The binder covered a largely helical surface of a MerR family transcriptional regulator: a helix bearing tyrosines and glutamates, the loop and strands that follow it, and part of a more distant helix. The binder was an antibody Fv comprising a heavy chain (HC) and a light chain (LC).

Target sequence: MKQENYISIKTFCECYGIGESFVYSMYEYEILQIAYEQDEGKLHVEDLPLLEKMVRLHKELDINPEGIQAIHHLLGQVESLQEEVASLKKKLDTLK

Starting design: VH: QVQLQQSGPRLVRPSQTLSLTCAISGDSVSKKGVAWSWIRQSPSRGLEWLGRTYYLNEWFNYYAVSVKSRITVNPDTSRNQFTLQLNSVTPEDTALYYCARSLDEKKKRRTFEYWGQGTLVTVSS VL: QSALTQPASVSGSPGQSITISCTGTSSPIVNIDSVSWYQQHPDKAPKVLLYDVSKRHSGVSSRFSGSKSGNTASLTISGLQAEDQADYHCSSLLIGRGIVFGGGTKLTVL

A model of the two together, with the target as the first chain:
Amino acid sequence: MKQENYISIKTFCECYGIGESFVYSMYEYEILQIAYEQDEGKLHVEDLPLLEKMVRLHKELDINPEGIQAIHHLLGQVESLQEEVASLKKKLDTLK
Amino acid sequence: QVQLQQSGPRLVRPSQTLSLTCAISGDSVSKKGVAWSWIRQSPSRGLEWLGRTYYLNEWFNYYAVSVKSRITVNPDTSRNQFTLQLNSVTPEDTALYYCARSLDEKKKRRTFEYWGQGTLVTVSS
Amino acid sequence: QSALTQPASVSGSPGQSITISCTGTSSPIVNIDSVSWYQQHPDKAPKVLLYDVSKRHSGVSSRFSGSKSGNTASLTISGLQAEDQADYHCSSLLIGRGIVFGGGTKLTVL
Repeated sequence: MKQENYISIKTFCECYGIGESFVYSMYEYEILQIAYEQDEGKLHVEDLPLLEKMVRLHKELDINPEGIQAIHHLLGQVESLQEEVASLKKKLDTLK
Repeated sequence: QVQLQQSGPRLVRPSQTLSLTCAISGDSVSKKGVAWSWIRQSPSRGLEWLGRTYYLNEWFNYYAVSVKSRITVNPDTSRNQFTLQLNSVTPEDTALYYCARSLDEKKKRRTFEYWGQGTLVTVSS
Repeated sequence: QSALTQPASVSGSPGQSITISCTGTSSPIVNIDSVSWYQQHPDKAPKVLLYDVSKRHSGVSSRFSGSKSGNTASLTISGLQAEDQADYHCSSLLIGRGIVFGGGTKLTVL
């Protein structure tokens, strides 16, 4: 595991002013993965933009972790629909 | 090969606590990336997930809303097992109880790969 | 009732294909992408067939396949065989509430 690609859960929570229980809720809802090295939980830096967004929803809009799970699910549905639209547009183009 | 062996009483009186044990062989209850669940089955309710425990840097529990006020799932690393305690039982808790381990894959803790043999528990006076 | 609705029974003849549906209710919210399917023979524990809608568990015949459309997941069994006669259960994440199972479907092979 390359350390420059990871940040500890403790460090993330200190930087963003959020309790560790929030991060573990996101793991429970399978929104993110936690890597372990020597019993210390770490977050992949590629997941930080998503997790920062979830922290903002919680802190700025008072959305609880359950609501964040629902939002994450709905965003996934939107992405799937956007992919379907792109596929249908490609098929339509081949008919012309 | 992972095996789950259940034990516990088959008759419990109303208002008492139902306690079941699931002994694990071929795996560790503290294995990261899996979850250990209790699931029950009855003719009227079908399959019903009750709750789970899993280990990361500490033990975590997650319980179904329907039983959250009455349930405890406890791991026991020294005996390599986990237990179900369900308080204040009623005849509606009569069911076939299973313990189960999730898939050992990323984001698959919601899917149950290994199951115990099942224990029929009757709640009756 | 369950947040996942399955037909109570389906039937088919040997060699045919059948499909069992699993539909999430509008409330509470079901994560349809997390659907798993289990086969259960009488007096036995459930056996996982599929997870994440369409992924087959190790050792499961390719006769079993899964798909989704909207808020409905489907299990398709092709080339029906007598040993396929069993109960079939779907399960999924219920947003904010944990894991739920459908009511189950009894498959009869005629």

All structures and effects on binding were computational predictions, not measurements. Numbering runs sequentially along each chain rather than by an antibody scheme. Binder residues are marked HC or LC, and unmarked residues belong to the target. Each design was made from, and compared with, the best design up to that point, termed the template.

## Design 1: HC L56Q, N57P and K107N

In CDR-H2, HC Leu56 lay against target Tyr24, Tyr27 and Tyr36, and HC Asn57 hydrogen-bonded to Tyr24. In CDR-H3, HC Lys107 contacted Glu30 and Gln33. In this binder, the three mutations reduced predicted binding. No reliable pose was obtained. A polar glutamine may suit the tyrosine cluster poorly, and proline lacks asparagine's hydrogen-bonding side chain, but the individual effects were not separated.

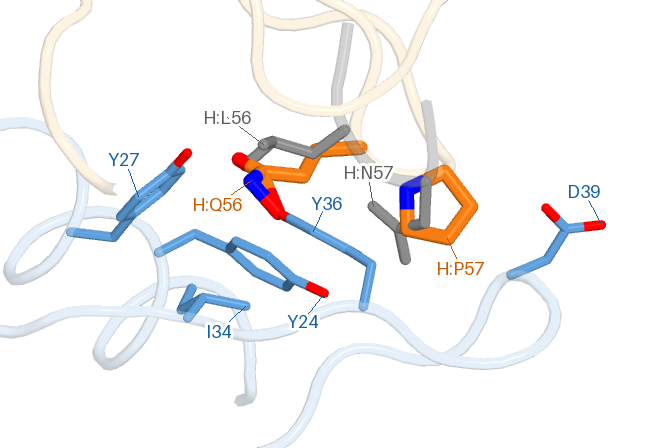
HC L56Q and N57P near target Tyr24, Tyr27 and Tyr36, with old side chains in gray, new ones in orange and target residues in blue. In every panel, a dashed line is a polar contact in that particular model; the description keeps to bonds found in a majority of the models.

## Design 2: HC R52N, K107N and R110H

HC Arg52 (CDR-H2) and HC Arg110 (CDR-H3) formed salt bridges with target Glu28 and Glu30, respectively, while HC Lys107 rested on Glu30 and Gln33. Against the template, this variant lost on predicted affinity. Its placement on the target was uncertain. Removing three basic side chains probably weakened the attraction to this acidic patch.

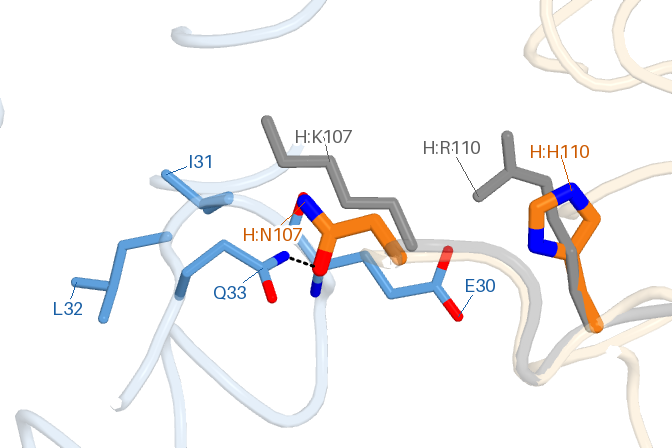
HC K107N and R110H beside target Glu30, Ile31, Leu32 and Gln33.

## Design 3: HC Y54K, L56Q and K106H

HC Tyr54 (CDR-H2) packed against target Tyr27 and Glu28 and hydrogen-bonded to the latter. HC Leu56 sat in the tyrosine cluster, and HC Lys106 (CDR-H3) touched Gln33. Introducing these mutations greatly decreased the computed affinity. The complex could not be modelled with confidence, plausibly because two residues that covered aromatic surface had become charged or polar.

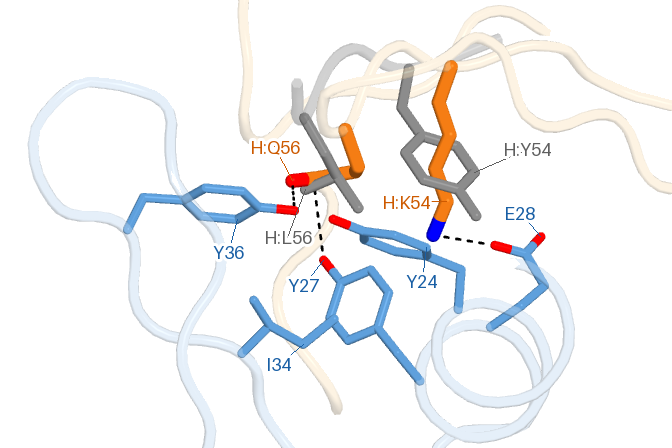
HC L56Q and Y54K with target Tyr24, Tyr27, Glu28 and Tyr36.

## Design 4: HC Y54N

This mutation changed only HC Tyr54, the partner of target Tyr27 and Glu28. The variant was predicted to engage the target less strongly than the template did. No dependable pose emerged. Asparagine can form hydrogen bonds, but is probably too short to reproduce tyrosine's combination of ring packing and reach to Glu28.

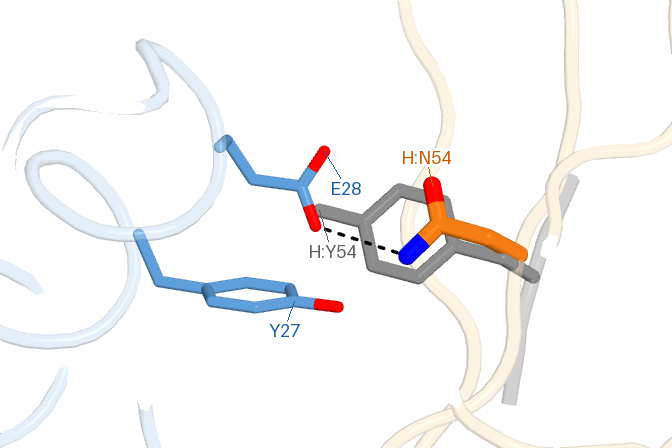
HC Y54N beside target Tyr27 and Glu28.

## Design 5: HC R52F and Y54D

HC Arg52 and HC Tyr54 converged on target Glu28, through a salt bridge and a hydrogen bond. With both mutations in place, modelled engagement was far worse than with the template. The binding geometry was unresolved. Removing a positive charge while adding a negative one near Glu28 may have turned attraction into repulsion.

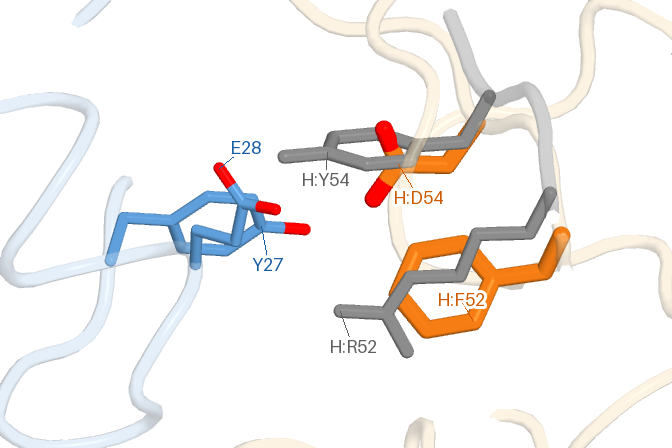
HC Y54D and R52F with target Tyr27 and Glu28.

## Design 6: HC G33L

HC Gly33, in CDR-H1, made no consistent contact with the target. In this binder, G33L boosted predicted binding, and the design became the template. The leucine packed against target Tyr27, Ile34 and Tyr36, and HC Arg110 gained packing with Glu30. The added side chain probably covered a hydrophobic patch that glycine had left unoccupied.

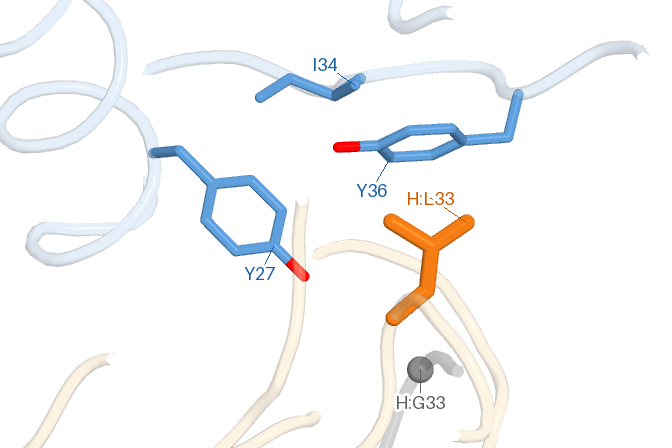
HC G33L with target Tyr27, Ile34 and Tyr36.

## Design 7: HC K32R, K107N and K108R

HC Lys32 (CDR-H1) lay on target Tyr36 and formed a salt bridge with Asp39. In this template's CDR-H3, HC Lys107 had no persistent contact and HC Lys108 only grazed Glu30. Against the template, the variant won on predicted affinity, and all three mutations were carried forward. Both arginines reproduced the lysines' contacts, whereas HC Asn107 settled against Glu30 and Gln33. A better fit of the shorter side chain to this loop is a possible explanation, although it was not tested alone.

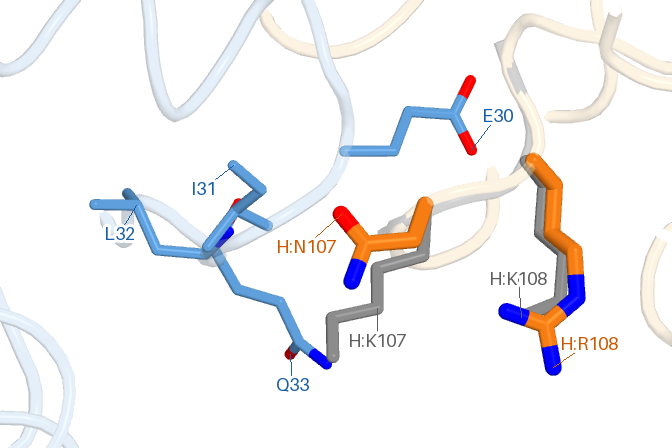
HC K107N and K108R beside target Glu30, Ile31, Leu32 and Gln33.

## Design 8: HC L33M, Y54W and L56F

HC Leu33 contacted target Tyr27 and Tyr36, HC Tyr54 held Tyr27 and Glu28, and HC Leu56 occupied the tyrosine cluster. Introducing these mutations sharply decreased the computed affinity. The model gave no trustworthy arrangement of the complex. As the replacements were still hydrophobic, their added length or bulk may have crowded a closely fitted surface.

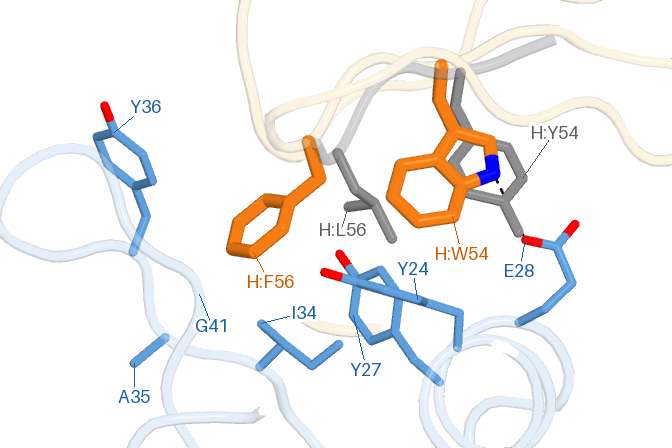
HC L56F and Y54W with target Tyr24, Tyr27, Glu28 and Tyr36.

## Design 9: HC K106N and LC P28I

HC Lys106 rested on target Gln33, while LC Pro28 (CDR-L1) had no regular partner. The variant was predicted to engage the target about as strongly as the template, which was retained. HC Asn106 kept the Gln33 contact and hydrogen-bonded to the Ile34 backbone, and LC Ile28 brushed His73 and Leu74. Further hydrogen bonds appeared, to Leu32 and His73, but HC Leu33 lost its packing with Tyr36 and HC Asn107 with Gln33. The gains and losses may have cancelled.

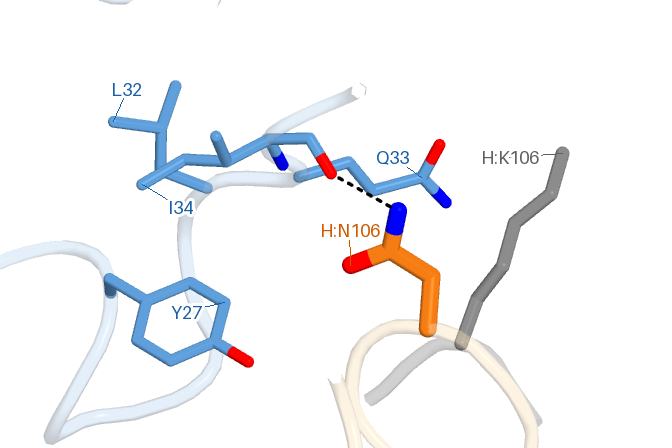
HC K106N with target Tyr27, Leu32, Gln33 and Ile34.

## Design 10: HC R32G, HC N107L and LC I29E

HC Arg32 engaged target Tyr36 and Asp39, HC Asn107 lay against Glu30 and Gln33, and LC Ile29 (CDR-L1) scarcely reached His73. With these mutations in place, modelled engagement was much poorer than with the template. HC Gly32 only skimmed Tyr36, and HC Leu107 exchanged Glu30 for Tyr27. LC Glu29 gained hydrogen bonds to His73 and Gln77. Reduced Tyr36 packing, a more flexible CDR-H1 or the loss of a polar residue at HC position 107 may have outweighed that gain.

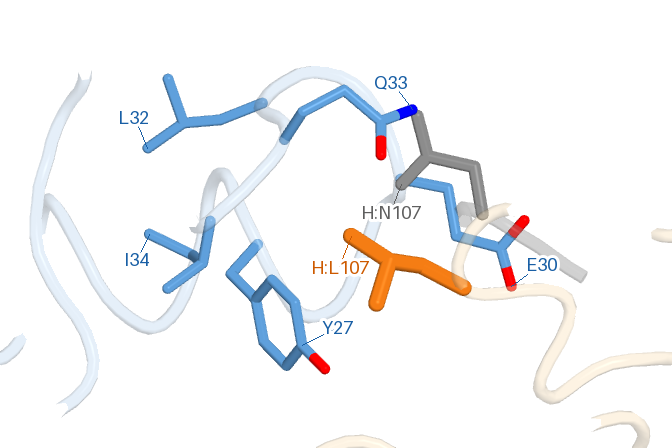
HC N107L with target Tyr27, Glu30 and Gln33.

## Design 11: HC K106N

Here HC Lys106, which contacted target Gln33, was mutated alone. In this binder, K106N did not appreciably alter predicted binding, and the template was kept. Asparagine preserved the Gln33 packing, and HC Asn107 gained a hydrogen bond to the Leu32 backbone. The lysine's charge therefore appeared dispensable.

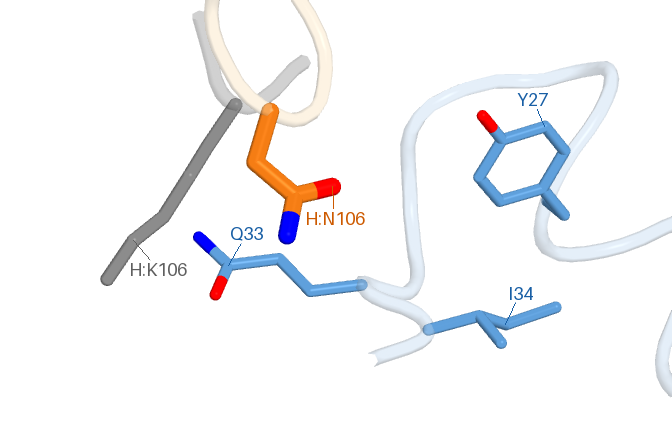
HC K106N beside target Tyr27, Gln33 and Ile34.

## Design 12: LC P28I

LC Pro28, which lacked a stable target contact, was also mutated alone. Against the template, the P28I variant roughly tied on predicted affinity and was not carried forward. Isoleucine made only glancing contact with target His73, while the LC Ser27 backbone hydrogen-bonded to that histidine and HC Arg109 gained packing with Glu30. The mutated position was probably too peripheral to contribute much.

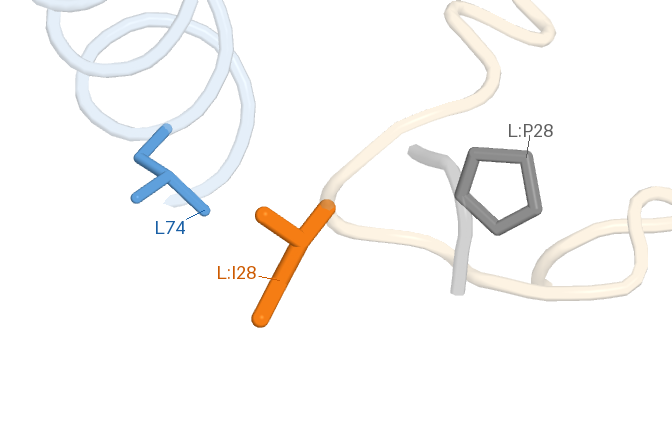
LC P28I near target Leu74, with the old binder superposed on the new pose.

## Design 13: HC R32P and K106N

HC Arg32 packed against target Tyr36 and paired with Asp39, and HC Lys106 touched Gln33. Introducing both mutations increased the computed affinity, making this design the template. HC Pro32 kept the Tyr36 contact without the salt bridge, and HC Asn106 added a hydrogen bond to the Ile34 backbone. In CDR-H2, the HC Tyr55 backbone bonded to Tyr36, HC Leu56 reached Ile34, and HC Asn57 bonded to the Gly41 backbone. HC Leu33 lost contact with Tyr27, as did HC Asn107 with Gln33. Because K106N alone had been neutral, proline probably contributed, by itself or jointly with it, perhaps by stiffening CDR-H1 so that the neighbouring loop seated more closely.

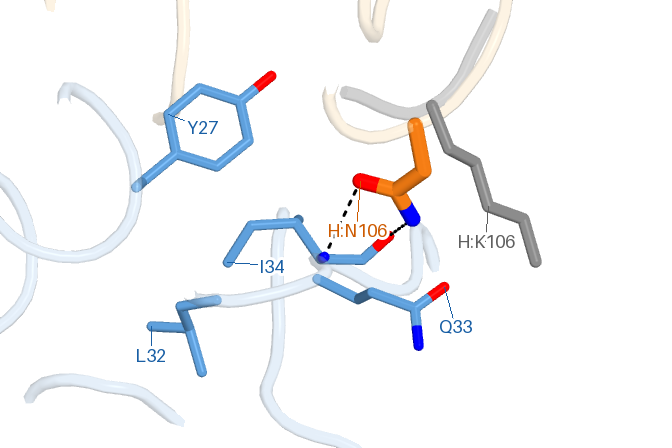
HC K106N near target Tyr27, Leu32, Gln33 and Ile34.

## Design 14: HC R109Y

HC Arg109 (CDR-H3) hydrogen-bonded to the side chain and backbone of target Tyr27, bonded to Glu30 through its own backbone, and packed against both. The R109Y variant was predicted to engage the target far less strongly than the template did. Tyrosine retained packing and a hydrogen bond with Tyr27, but not the bond to its backbone or the Glu30 contacts. Backbone bonds involving HC Arg52, HC Tyr55 and HC Arg110 also disappeared, suggesting that the long, flexible arginine supported a wider polar network.

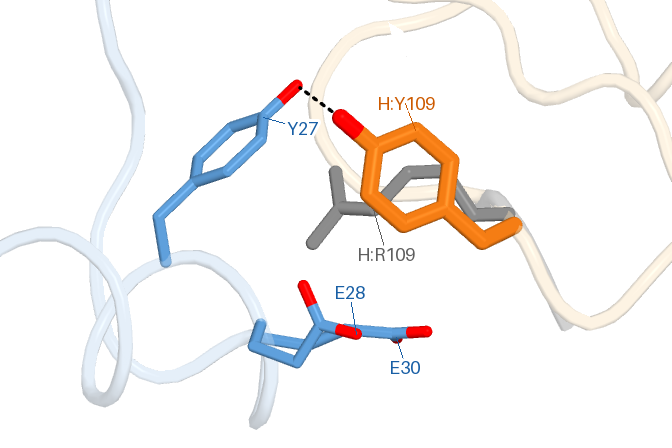
HC R109Y with target Tyr27, Glu28 and Glu30.

## Design 15: HC R52N

HC Arg52 formed a salt bridge with target Glu28 and a hydrogen bond to its backbone. With R52N in place, modelled engagement was far worse than with the template. Asparagine made no lasting contact, HC Tyr54 no longer packed against Glu28, and the HC Tyr55 bond to Tyr36 was lost. HC Arg109 picked up the Glu28 backbone, but this apparently could not replace the missing charge and reach.

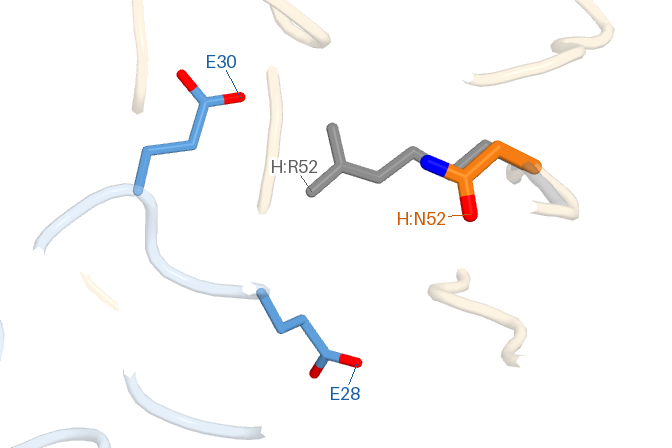
HC R52N with target Glu28 and Glu30.

## Design 16: HC Y54F, N106H and R108L

HC Tyr54 bridged target Tyr27 and Glu28, HC Asn106 engaged Gln33 and the Ile34 backbone, and HC Arg108 lightly touched Glu30. In this binder, the three mutations strongly reduced predicted binding. HC Phe54 retained only Tyr27, HC His106 merely grazed Ile34, and HC Leu108 remained marginal. HC Asn107 also lost its Glu30 packing and its bond to Leu32. Loss of the tyrosine hydroxyl and the asparagine amide offers a likely explanation, though their shares could not be distinguished.

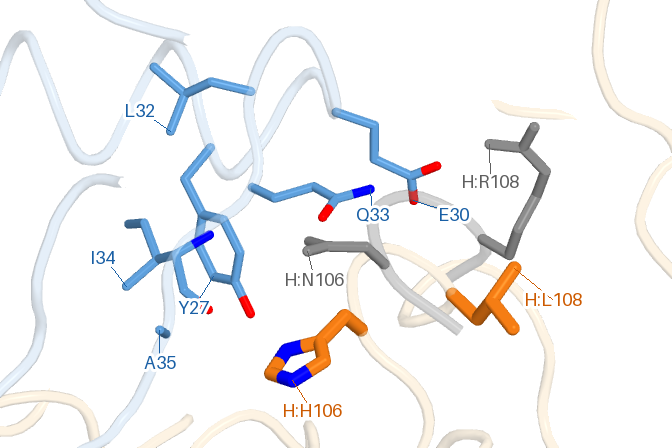
HC N106H and R108L with target Glu30, Gln33 and Ile34.

## Design 17: HC L33Y, HC N107M and LC G96M

HC Leu33 lay on target Tyr36, HC Asn107 hydrogen-bonded to the backbones of Glu30 and Leu32, and the backbone of LC Gly96 (CDR-L3) bonded to Gln69. Against the template, this variant lost heavily on predicted affinity. Its contacts could not be reliably assigned. All three replacements were larger and methionine lacks an amide, so crowding and lost hydrogen bonds were both plausible causes.

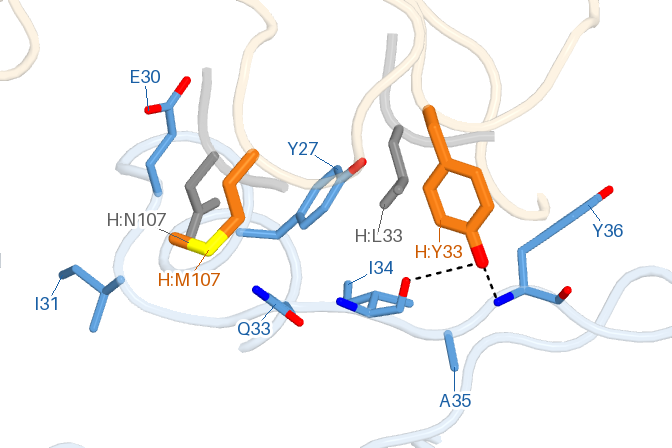
HC N107M and L33Y with target Tyr27, Glu30, Gln33 and Tyr36.

## Design 18: HC N57P

HC Asn57 hydrogen-bonded to target Tyr24 and to the backbone of Gly41, against which it also packed. Introducing N57P greatly decreased the computed affinity. Proline lay against Tyr36 instead, and the HC Tyr55 backbone bond to that residue disappeared. The loss probably reflected the missing amide, and possibly a distortion of CDR-H2.

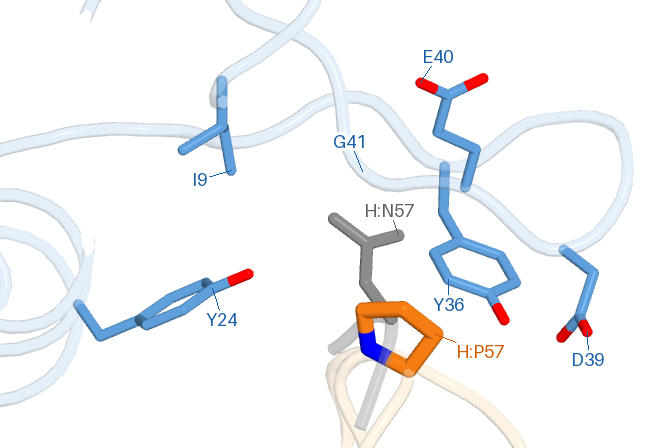
HC N57P with target Tyr24, Tyr36 and Gly41.

## Overall result and preferences of the target

Design 13 was the best overall, with much stronger predicted binding than the starting design and a confidently modelled interface. It carried HC K32P, G33L, K106N, K107N and K108R, with an unchanged LC.

Final design: VH: QVQLQQSGPRLVRPSQTLSLTCAISGDSVSKPLVAWSWIRQSPSRGLEWLGRTYYLNEWFNYYAVSVKSRITVNPDTSRNQFTLQLNSVTPEDTALYYCARSLDENNRRRTFEYWGQGTLVTVSS VL: QSALTQPASVSGSPGQSITISCTGTSSPIVNIDSVSWYQQHPDKAPKVLLYDVSKRHSGVSSRFSGSKSGNTASLTISGLQAEDQADYHCSSLLIGRGIVFGGGTKLTVL

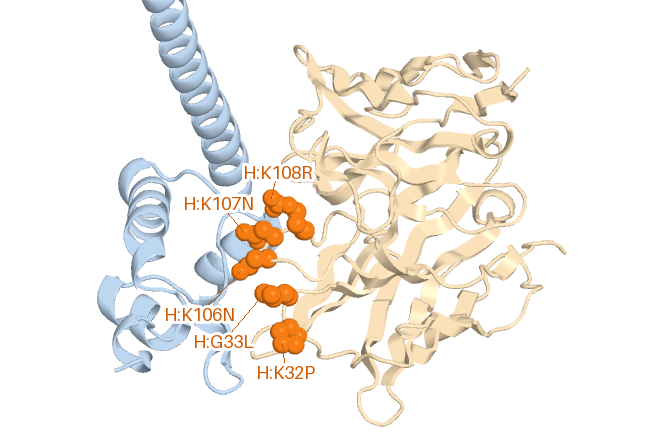
The final complex, with the target in pale blue, the binder in pale orange and side chains that differ from the start as orange spheres.

The predictions favored moderately sized nonpolar residues over target Tyr24, Tyr27, Ile34 and Tyr36, supplied by HC Pro32, HC Leu33 and HC Leu56, with HC Phe60 alongside. At the acidic Glu28 and Glu30, they favored long basic side chains and hydrogen-bond donors. Single mutations supported HC Arg52, HC Tyr54 and HC Arg109, whereas HC Arg110 was changed only in combination. Exposed target backbone was matched by asparagine at HC positions 57, 106 and 107, with the most direct evidence at the first. LC Asn31, LC Ile95 and LC Gly96 covered the helix bearing Gln69 and His73, although their contributions were not isolated.

The predictions disfavored removing the partners of Glu28, replacing HC Arg109 with tyrosine, and placing proline at HC position 57. Combined mutations also argued, less directly, against making the residues over the tyrosine cluster polar or bulkier. By contrast, the salt bridge to Asp39 and the charge at HC position 106 could be given up without a net loss of predicted affinity.